# Mutating a minibinder against ubiquitin-conjugating enzyme E2 2

The target is ubiquitin-conjugating enzyme E2 2, one of the enzymes that carry ubiquitin on its way to other proteins.

Target sequence: MSKSKLPTALIRLQREYRELTLDPPDGITAGPVSEDNFYLWEVLIQGPEGTPFEGGIFPAEMRFPKDYPLAPPTMTFLGEMWHPNIYENGKVCISILHPPGADPNGYEKASERWSPVQTVGMILLSVMSMLAAPNDESPANVNAAKMWRDDREAYEKKVREGVRRSLGLDA

The site spans the face of a β-sheet, its neighbouring loops and the target's C-terminal end. The binder, a 73-residue helical protein, starts out meeting it with helices 2 and 4.

Starting binder: MEEEIEFVIERIKKGDVEEAEKLLNRLISLLKKGKVSDEIYDRAEEVVEEMKDKLPKYRYLIYLRFIEQIRRR

Folding the sequences together gives this model.
Amino acid sequence: MSKSKLPTALIRLQREYRELTLDPPDGITAGPVSEDNFYLWEVLIQGPEGTPFEGGIFPAEMRFPKDYPLAPPTMTFLGEMWHPNIYENGKVCISILHPPGADPNGYEKASERWSPVQTVGMILLSVMSMLAAPNDESPANVNAAKMWRDDREAYEKKVREGVRRSLGLDA
Amino acid sequence: MEEEIEFVIERIKKGDVEEAEKLLNRLISLLKKGKVSDEIYDRAEEVVEEMKDKLPKYRYLIYLRFIEQIRRR
């Protein structure tokens, strides 16, 4: 039996990077910034077809805790993102990224929160689903959530204007 | 479509630095829309490498990974 001198988190992240490289989700690429820092990954996400994000390319970062996978990473979009479940500073707010046992609203099921069996691939697919279908249960951007609920056309126009700006096109 | 890709590549090569990442994002979006020749993928990867001093550290690597993912489809 070989002895491992690497932290458990690093061994897990190296495995997940290999698996993600072999079978990447469509429209997503992700990986560590260098072999020297597997705890910081860069992500590019293509906006889902049929959504106002369509055609956009959205950079993000994932930061992993030292005790990964016992605690979830954080994910932060680096550019402009107008969405109910993304804070204005870019931080993503969805249940798969919430630690178990932290339930300020009292109604979120523990099975929908972070657990160590969940992977980067599952997080990224959840983010893609979130872009297509905002979750009004836990708004991170109250103004975007209000617009999405009350004036969907204005919401979609604002998102599409951000997409055009991100590509160097005039809005 | 290859004509628009070449136009974007030439803008990047001419040192249009304040829009550097927007031009790369546009390049990725265009490459995703359909098949292009291996020569176009080669040129796209080359221009990303030329951008490494204009981007935040390591950002050019993620663009290269994305181009390679698109190419292998």

All structures and binding outcomes here come from computer prediction, and none has been measured. Each mutant is made from and compared with the reference, the best design up to that point.

## I62V

What happens when binder I62, in helix 4, becomes valine?

Result: I62V is predicted to bind worse. The isoleucine rests against target T29, A30, E42 and L44, while the mutant has no reliable docking position. Valine is one carbon smaller and may underfill this patch.

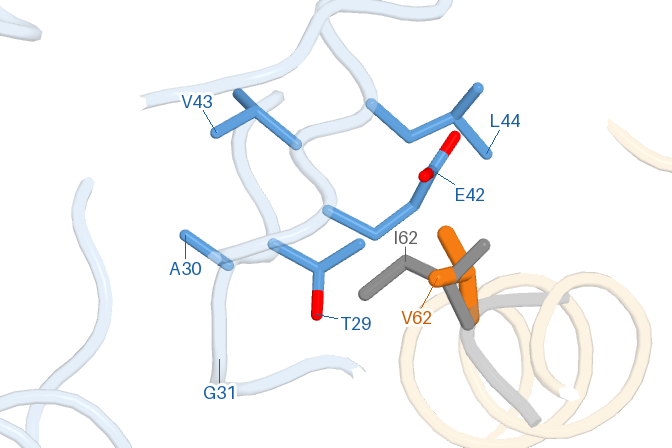
I62V beside target T29, A30, E42 and L44, with the old side chain gray, the new one orange and target residues blue. Throughout, dashed lines are the polar contacts of just the one model drawn; the text follows the consensus of the predictions, so the two can differ.

## R59I

How does the binder fare with isoleucine replacing R59 in helix 4?

Result: The predicted effect of R59I is negative. Arginine forms a salt bridge with target E42, which an uncharged isoleucine cannot do. That loss may be why the mutant cannot be placed with confidence.

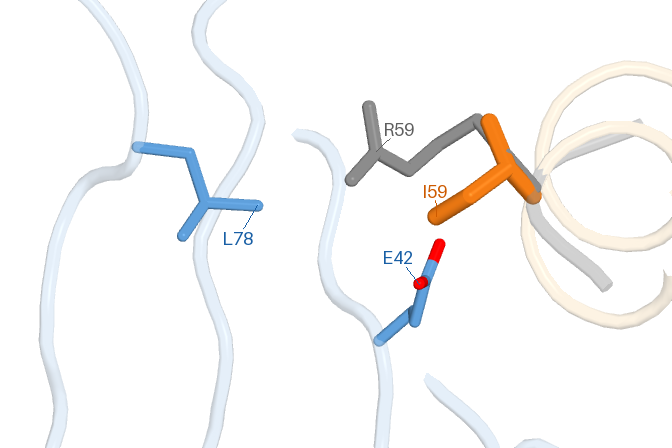
R59I, overlaid on the reference pose, near target E42 and L78.

## Q69L

What does leucine do in place of binder Q69, further along helix 4?

Result: Q69L is expected to be a weaker binder. Glutamine touches target P24 and hydrogen-bonds to target T29 and the I28 backbone. Leucine has similar bulk but no amide for those bonds, and the docking becomes uncertain.

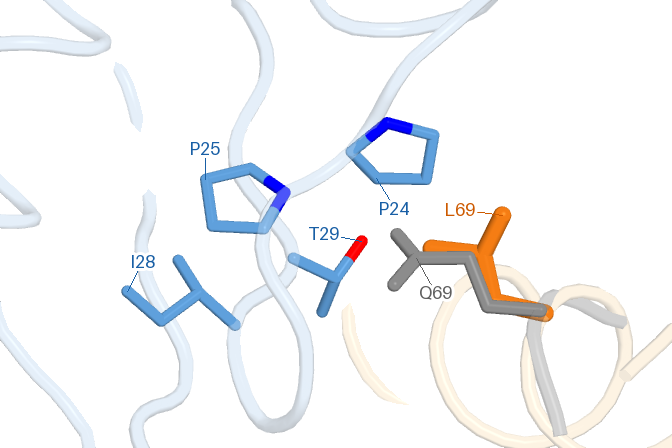
Q69L, overlaid on the reference pose, near target P24, I28 and T29.

## R59H

What if binder R59 becomes histidine?

Result: R59H is inferior by the score, and no dependable pose emerges. Histidine is polar but shorter than arginine and usually neutral, so it is probably a poor partner for target E42.

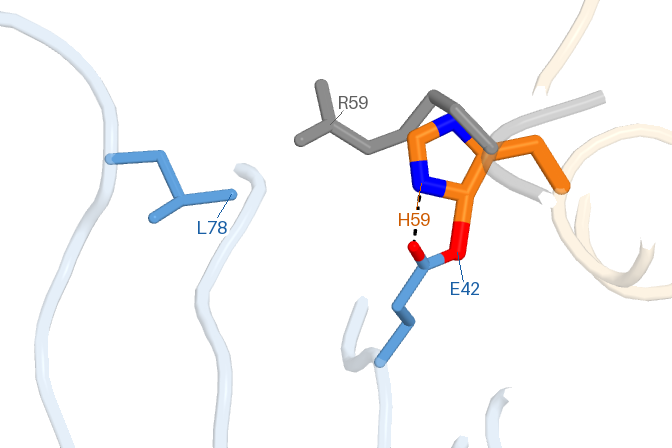
R59H near target E42 and L78.

## N25E

How does glutamate perform in place of binder N25, in helix 2?

Result: N25E is predicted to destabilize the complex. Asparagine lies against target I57, and the mutant finds no convincing position. A charge is likely costly beside this hydrophobic side chain.

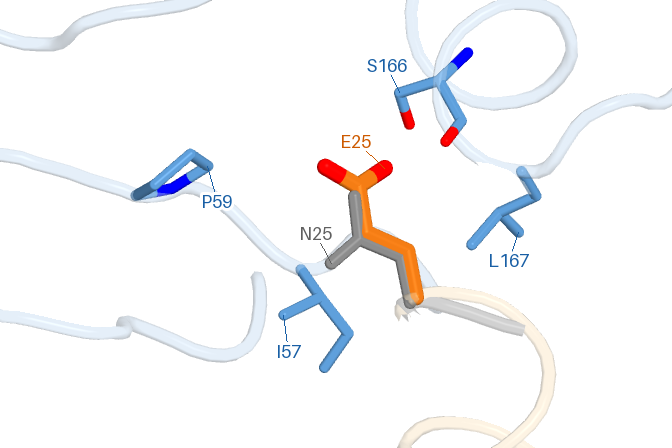
N25E, overlaid on the reference pose, near target I57 and P59.

## R65M

What follows from changing binder R65, in helix 4, to methionine?

Result: R65M is predicted to bind worse, with its placement unresolved. Arginine hydrogen-bonds to target Y17. Methionine is also long and flexible, which suggests that the missing polar tip matters.

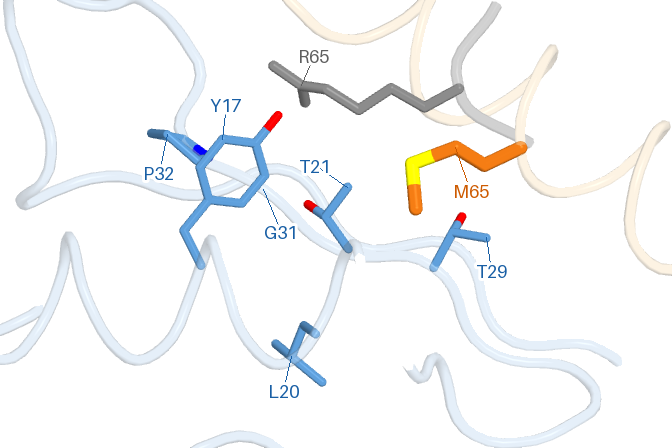
R65M near target Y17, T21 and T29.

## Q69P

What is the effect of proline at binder position 69?

Result: Q69P is expected to be a weaker binder, and its docking is unreliable. Like leucine, proline cannot supply glutamine's hydrogen bonds to target I28 and T29. It may also distort helix 4.

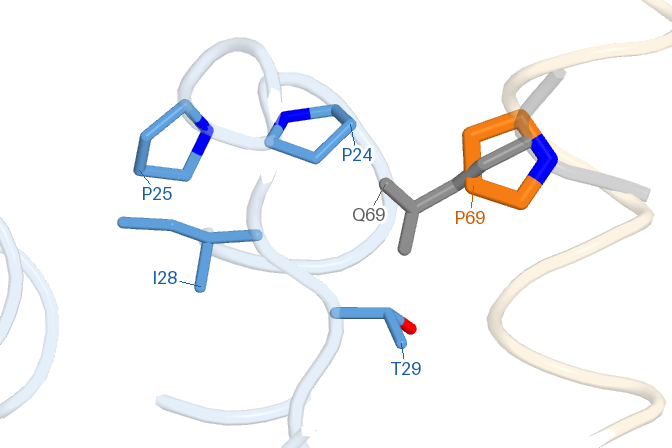
Q69P, overlaid on the reference pose, near target P24, I28 and T29.

## Y63F

What happens when binder Y63, in helix 4, loses its hydroxyl group?

Result: The predicted effect of Y63F is negative, and the pose becomes uncertain. Tyrosine leans on target L44, as phenylalanine should also be able to, so the contacts offer no explanation. The starting design, still the reference, may simply be easy to unsettle.

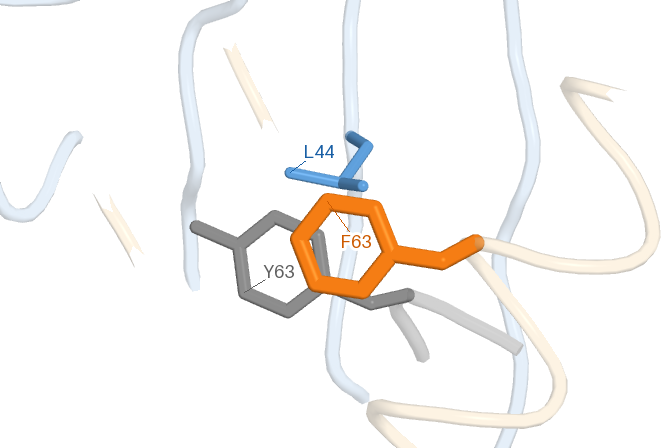
Y63F beside target L44.

## N25L and I62L

How does the binder do with leucine at both positions 25 and 62?

Result: N25L with I62L is predicted to bind far better and becomes the reference. Binder L25 keeps the contact with target I57 and adds target P59, a nonpolar pair that plausibly suits leucine. Binder L62 covers the same patch as isoleucine, and its backbone now hydrogen-bonds to target T29.

Elsewhere, binder K57 gains a salt bridge with target E35, and binder S29 and Y58 reach target L167 and P32, respectively. Binder Q69 leaves target P24. Neither mutation is tested alone, so the credit is shared.

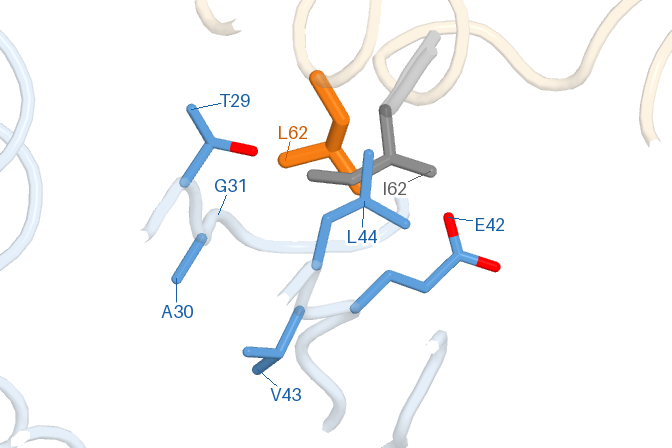
I62L beside target T29, A30, E42 and L44.

## R65E

What does reversing the charge of binder R65 do?

Result: R65E is predicted to destabilize the complex greatly. In this reference, arginine hydrogen-bonds to target Y17 and T21, whereas glutamate only rests against target T29. The bond from the binder L62 backbone also disappears. Glutamate is shorter and ordinarily cannot donate hydrogen bonds, which may explain the loss.

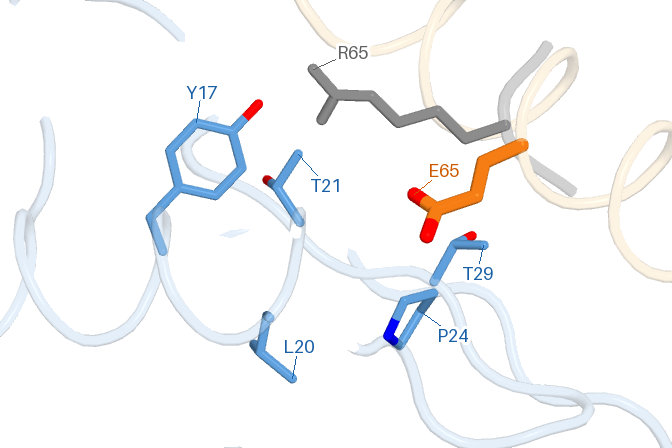
R65E near target Y17, T21 and T29.

## R65V

What if binder R65 becomes valine?

Result: R65V is far inferior by the score. Valine likewise trades target Y17 and T21 for contact with target T29. Binder L62 loses its backbone bond, and binder K32 its bond to target Q46. Together, the methionine, glutamate and valine mutants point to a need for a long hydrogen-bond donor.

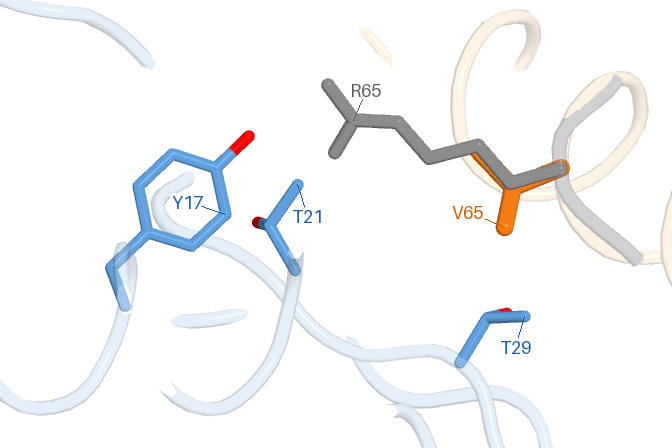
R65V near target Y17, T21 and T29.

## K57M

How does methionine fare in place of binder K57, in the loop before helix 4?

Result: K57M is expected to be a much weaker binder. Lysine pairs with target E35, while methionine makes no lasting contact. Binder Y58 also loses target E35, and binder S29 loses target L167, so the salt bridge may steady the wider interface.

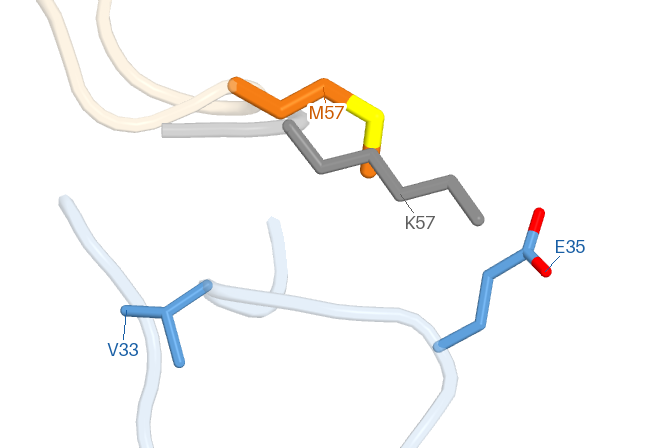
K57M near target V33 and E35.

## F66M

What comes of exchanging binder F66, in helix 4, for methionine?

Result: F66M is predicted to stabilize the complex and is carried forward. Both side chains contact target T29, L44, Q46 and I57, but methionine touches target I28 instead of G27. A flexible hydrophobic chain may fit this surface better than a rigid ring. The gain comes even though binder R65 loses its bond to target T21.

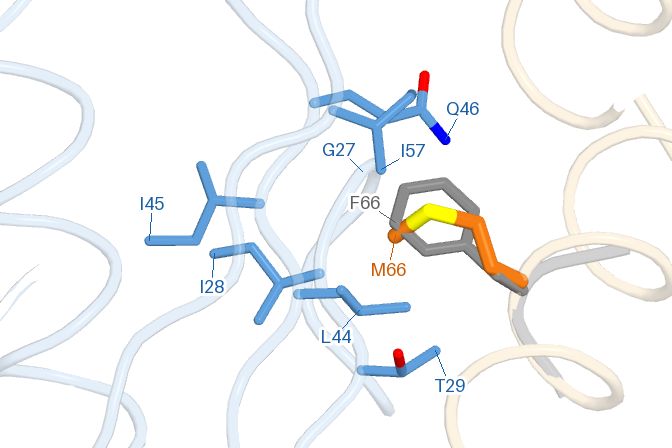
F66M among target G27, I28, T29, L44, Q46 and I57.

## R26Y

What does tyrosine do in place of binder R26, in helix 2?

Result: R26Y is predicted to bind worse. Arginine and tyrosine both lie against target L169, so the contacts do not account for the difference. A stiff ring may be harder to accommodate beside the target's tail.

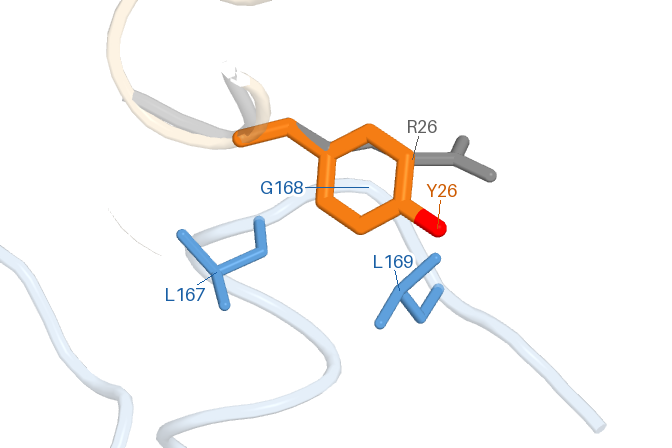
R26Y near target L167, G168 and L169.

## L61F

What happens when binder L61, in helix 4, becomes phenylalanine?

Result: The predicted effect of L61F is strongly negative. Leucine only grazes target Y17, and phenylalanine makes no persistent target contact, although binder R26 picks up target L167. These small shifts leave the size of the drop unexplained.

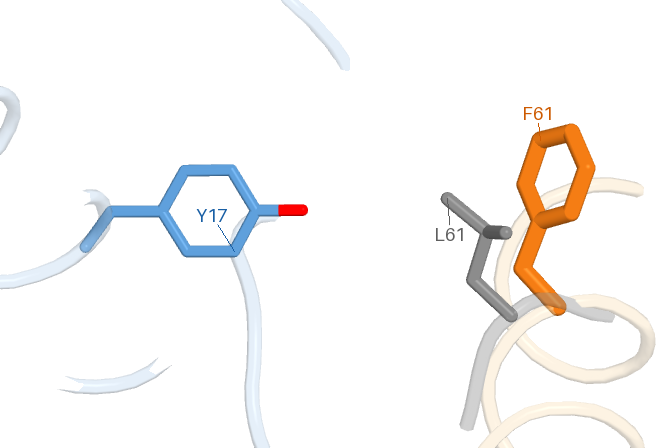
L61F near target Y17.

## R26G

What if binder R26 becomes glycine?

Result: R26G is superior by the score and becomes the reference. Arginine lay against target L169, and glycine merely brushes target L167 and L169. Binder V8 now meets target L169, while binder K22 contacts target S166 and hydrogen-bonds to the target R165 backbone. Removing the side chain seems to let the tail settle closer, which also fits the poorer result with bulky tyrosine.

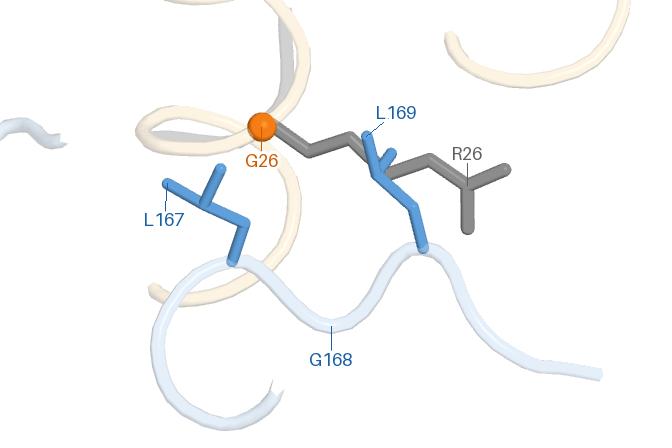
R26G near target L167, G168 and L169.

## L25I and K32E

How does the binder respond to isoleucine at 25 together with glutamate at 32, both in helix 2?

Result: L25I with K32E is predicted to bind worse. Isoleucine keeps target I57 but loses target P59. Glutamate gives up lysine's hydrogen bond to target Q46 and salt bridge with target E49, which it may repel. Binder K22 also loses contacts with the tail. Either mutation, or both, could be responsible.

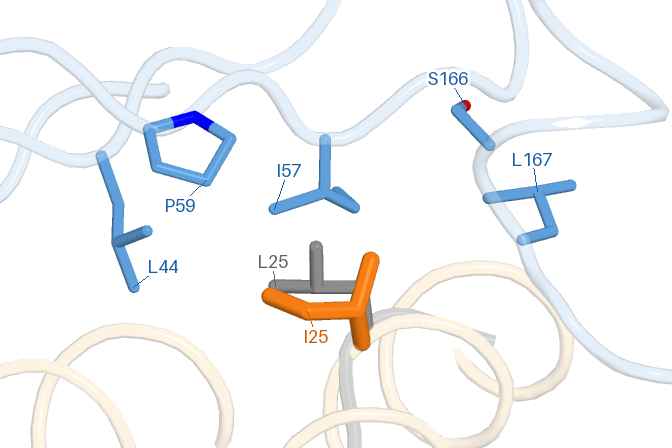
L25I near target I57 and P59.

## R59M and R65E

What is the combined effect of methionine at binder position 59 and glutamate at 65?

Result: R59M with R65E is expected to be a weaker binder. Methionine touches target E42 without forming a salt bridge. Glutamate stays against target T29 but loses the bond to target Y17, and binder Y58 loses its backbone bond with target V33. Both changes echo earlier losses, though their shares cannot be separated here.

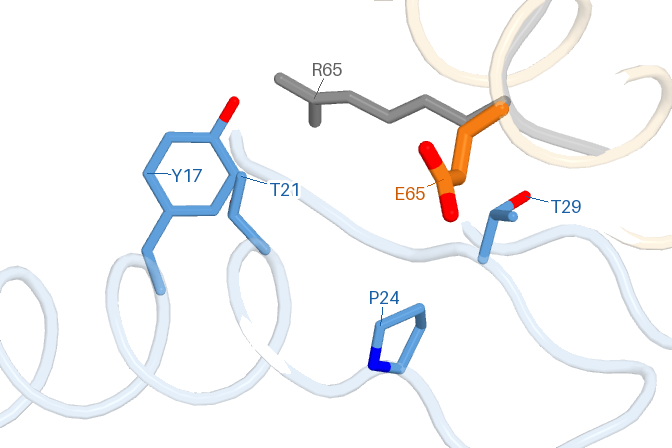
R65E near target Y17, T21 and T29.

## The overall best design

The best design carries N25L, R26G, I62L and F66M. It is predicted to bind far better than the starting design, and its interface is modelled with confidence.

Final binder: MEEEIEFVIERIKKGDVEEAEKLLLGLISLLKKGKVSDEIYDRAEEVVEEMKDKLPKYRYLLYLRMIEQIRRR

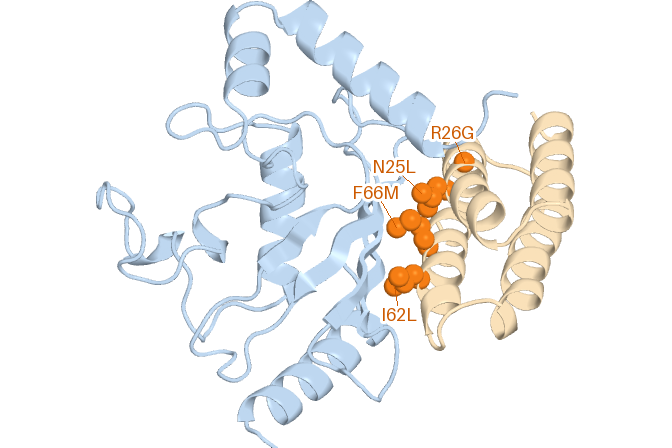
The whole final complex, with the target pale blue, the binder pale orange and side chains that differ from the start as orange spheres.

## What this target wants from a binder

The predictions favor a hydrophobic centre against the target's sheet. Binder L62 and M66 cover target T29 and L44, binder Y63 adds to the contact with L44, and binder L25 spans target I57 and P59. Shape appears to matter: methionine outperforms phenylalanine at 66, and the leucines at 25 and 62 are favored as a pair.

Around that centre, they favor long polar side chains. Binder K57 and R59 supply positive charges for target E35 and E42, and binder R65 and Q69 hydrogen-bond to target Y17 and the target backbone around I28. Binder K32 pairs with target E49, though it is never mutated alone. At binder position 26, glycine is preferred, apparently leaving room for the target's tail.

The changes to avoid, by these predictions, are nonpolar replacements at binder positions 57, 59, 65 and 69, histidine at 59, glutamate at 25 or 65, valine at 62, tyrosine at 26, and phenylalanine at 61 or 63.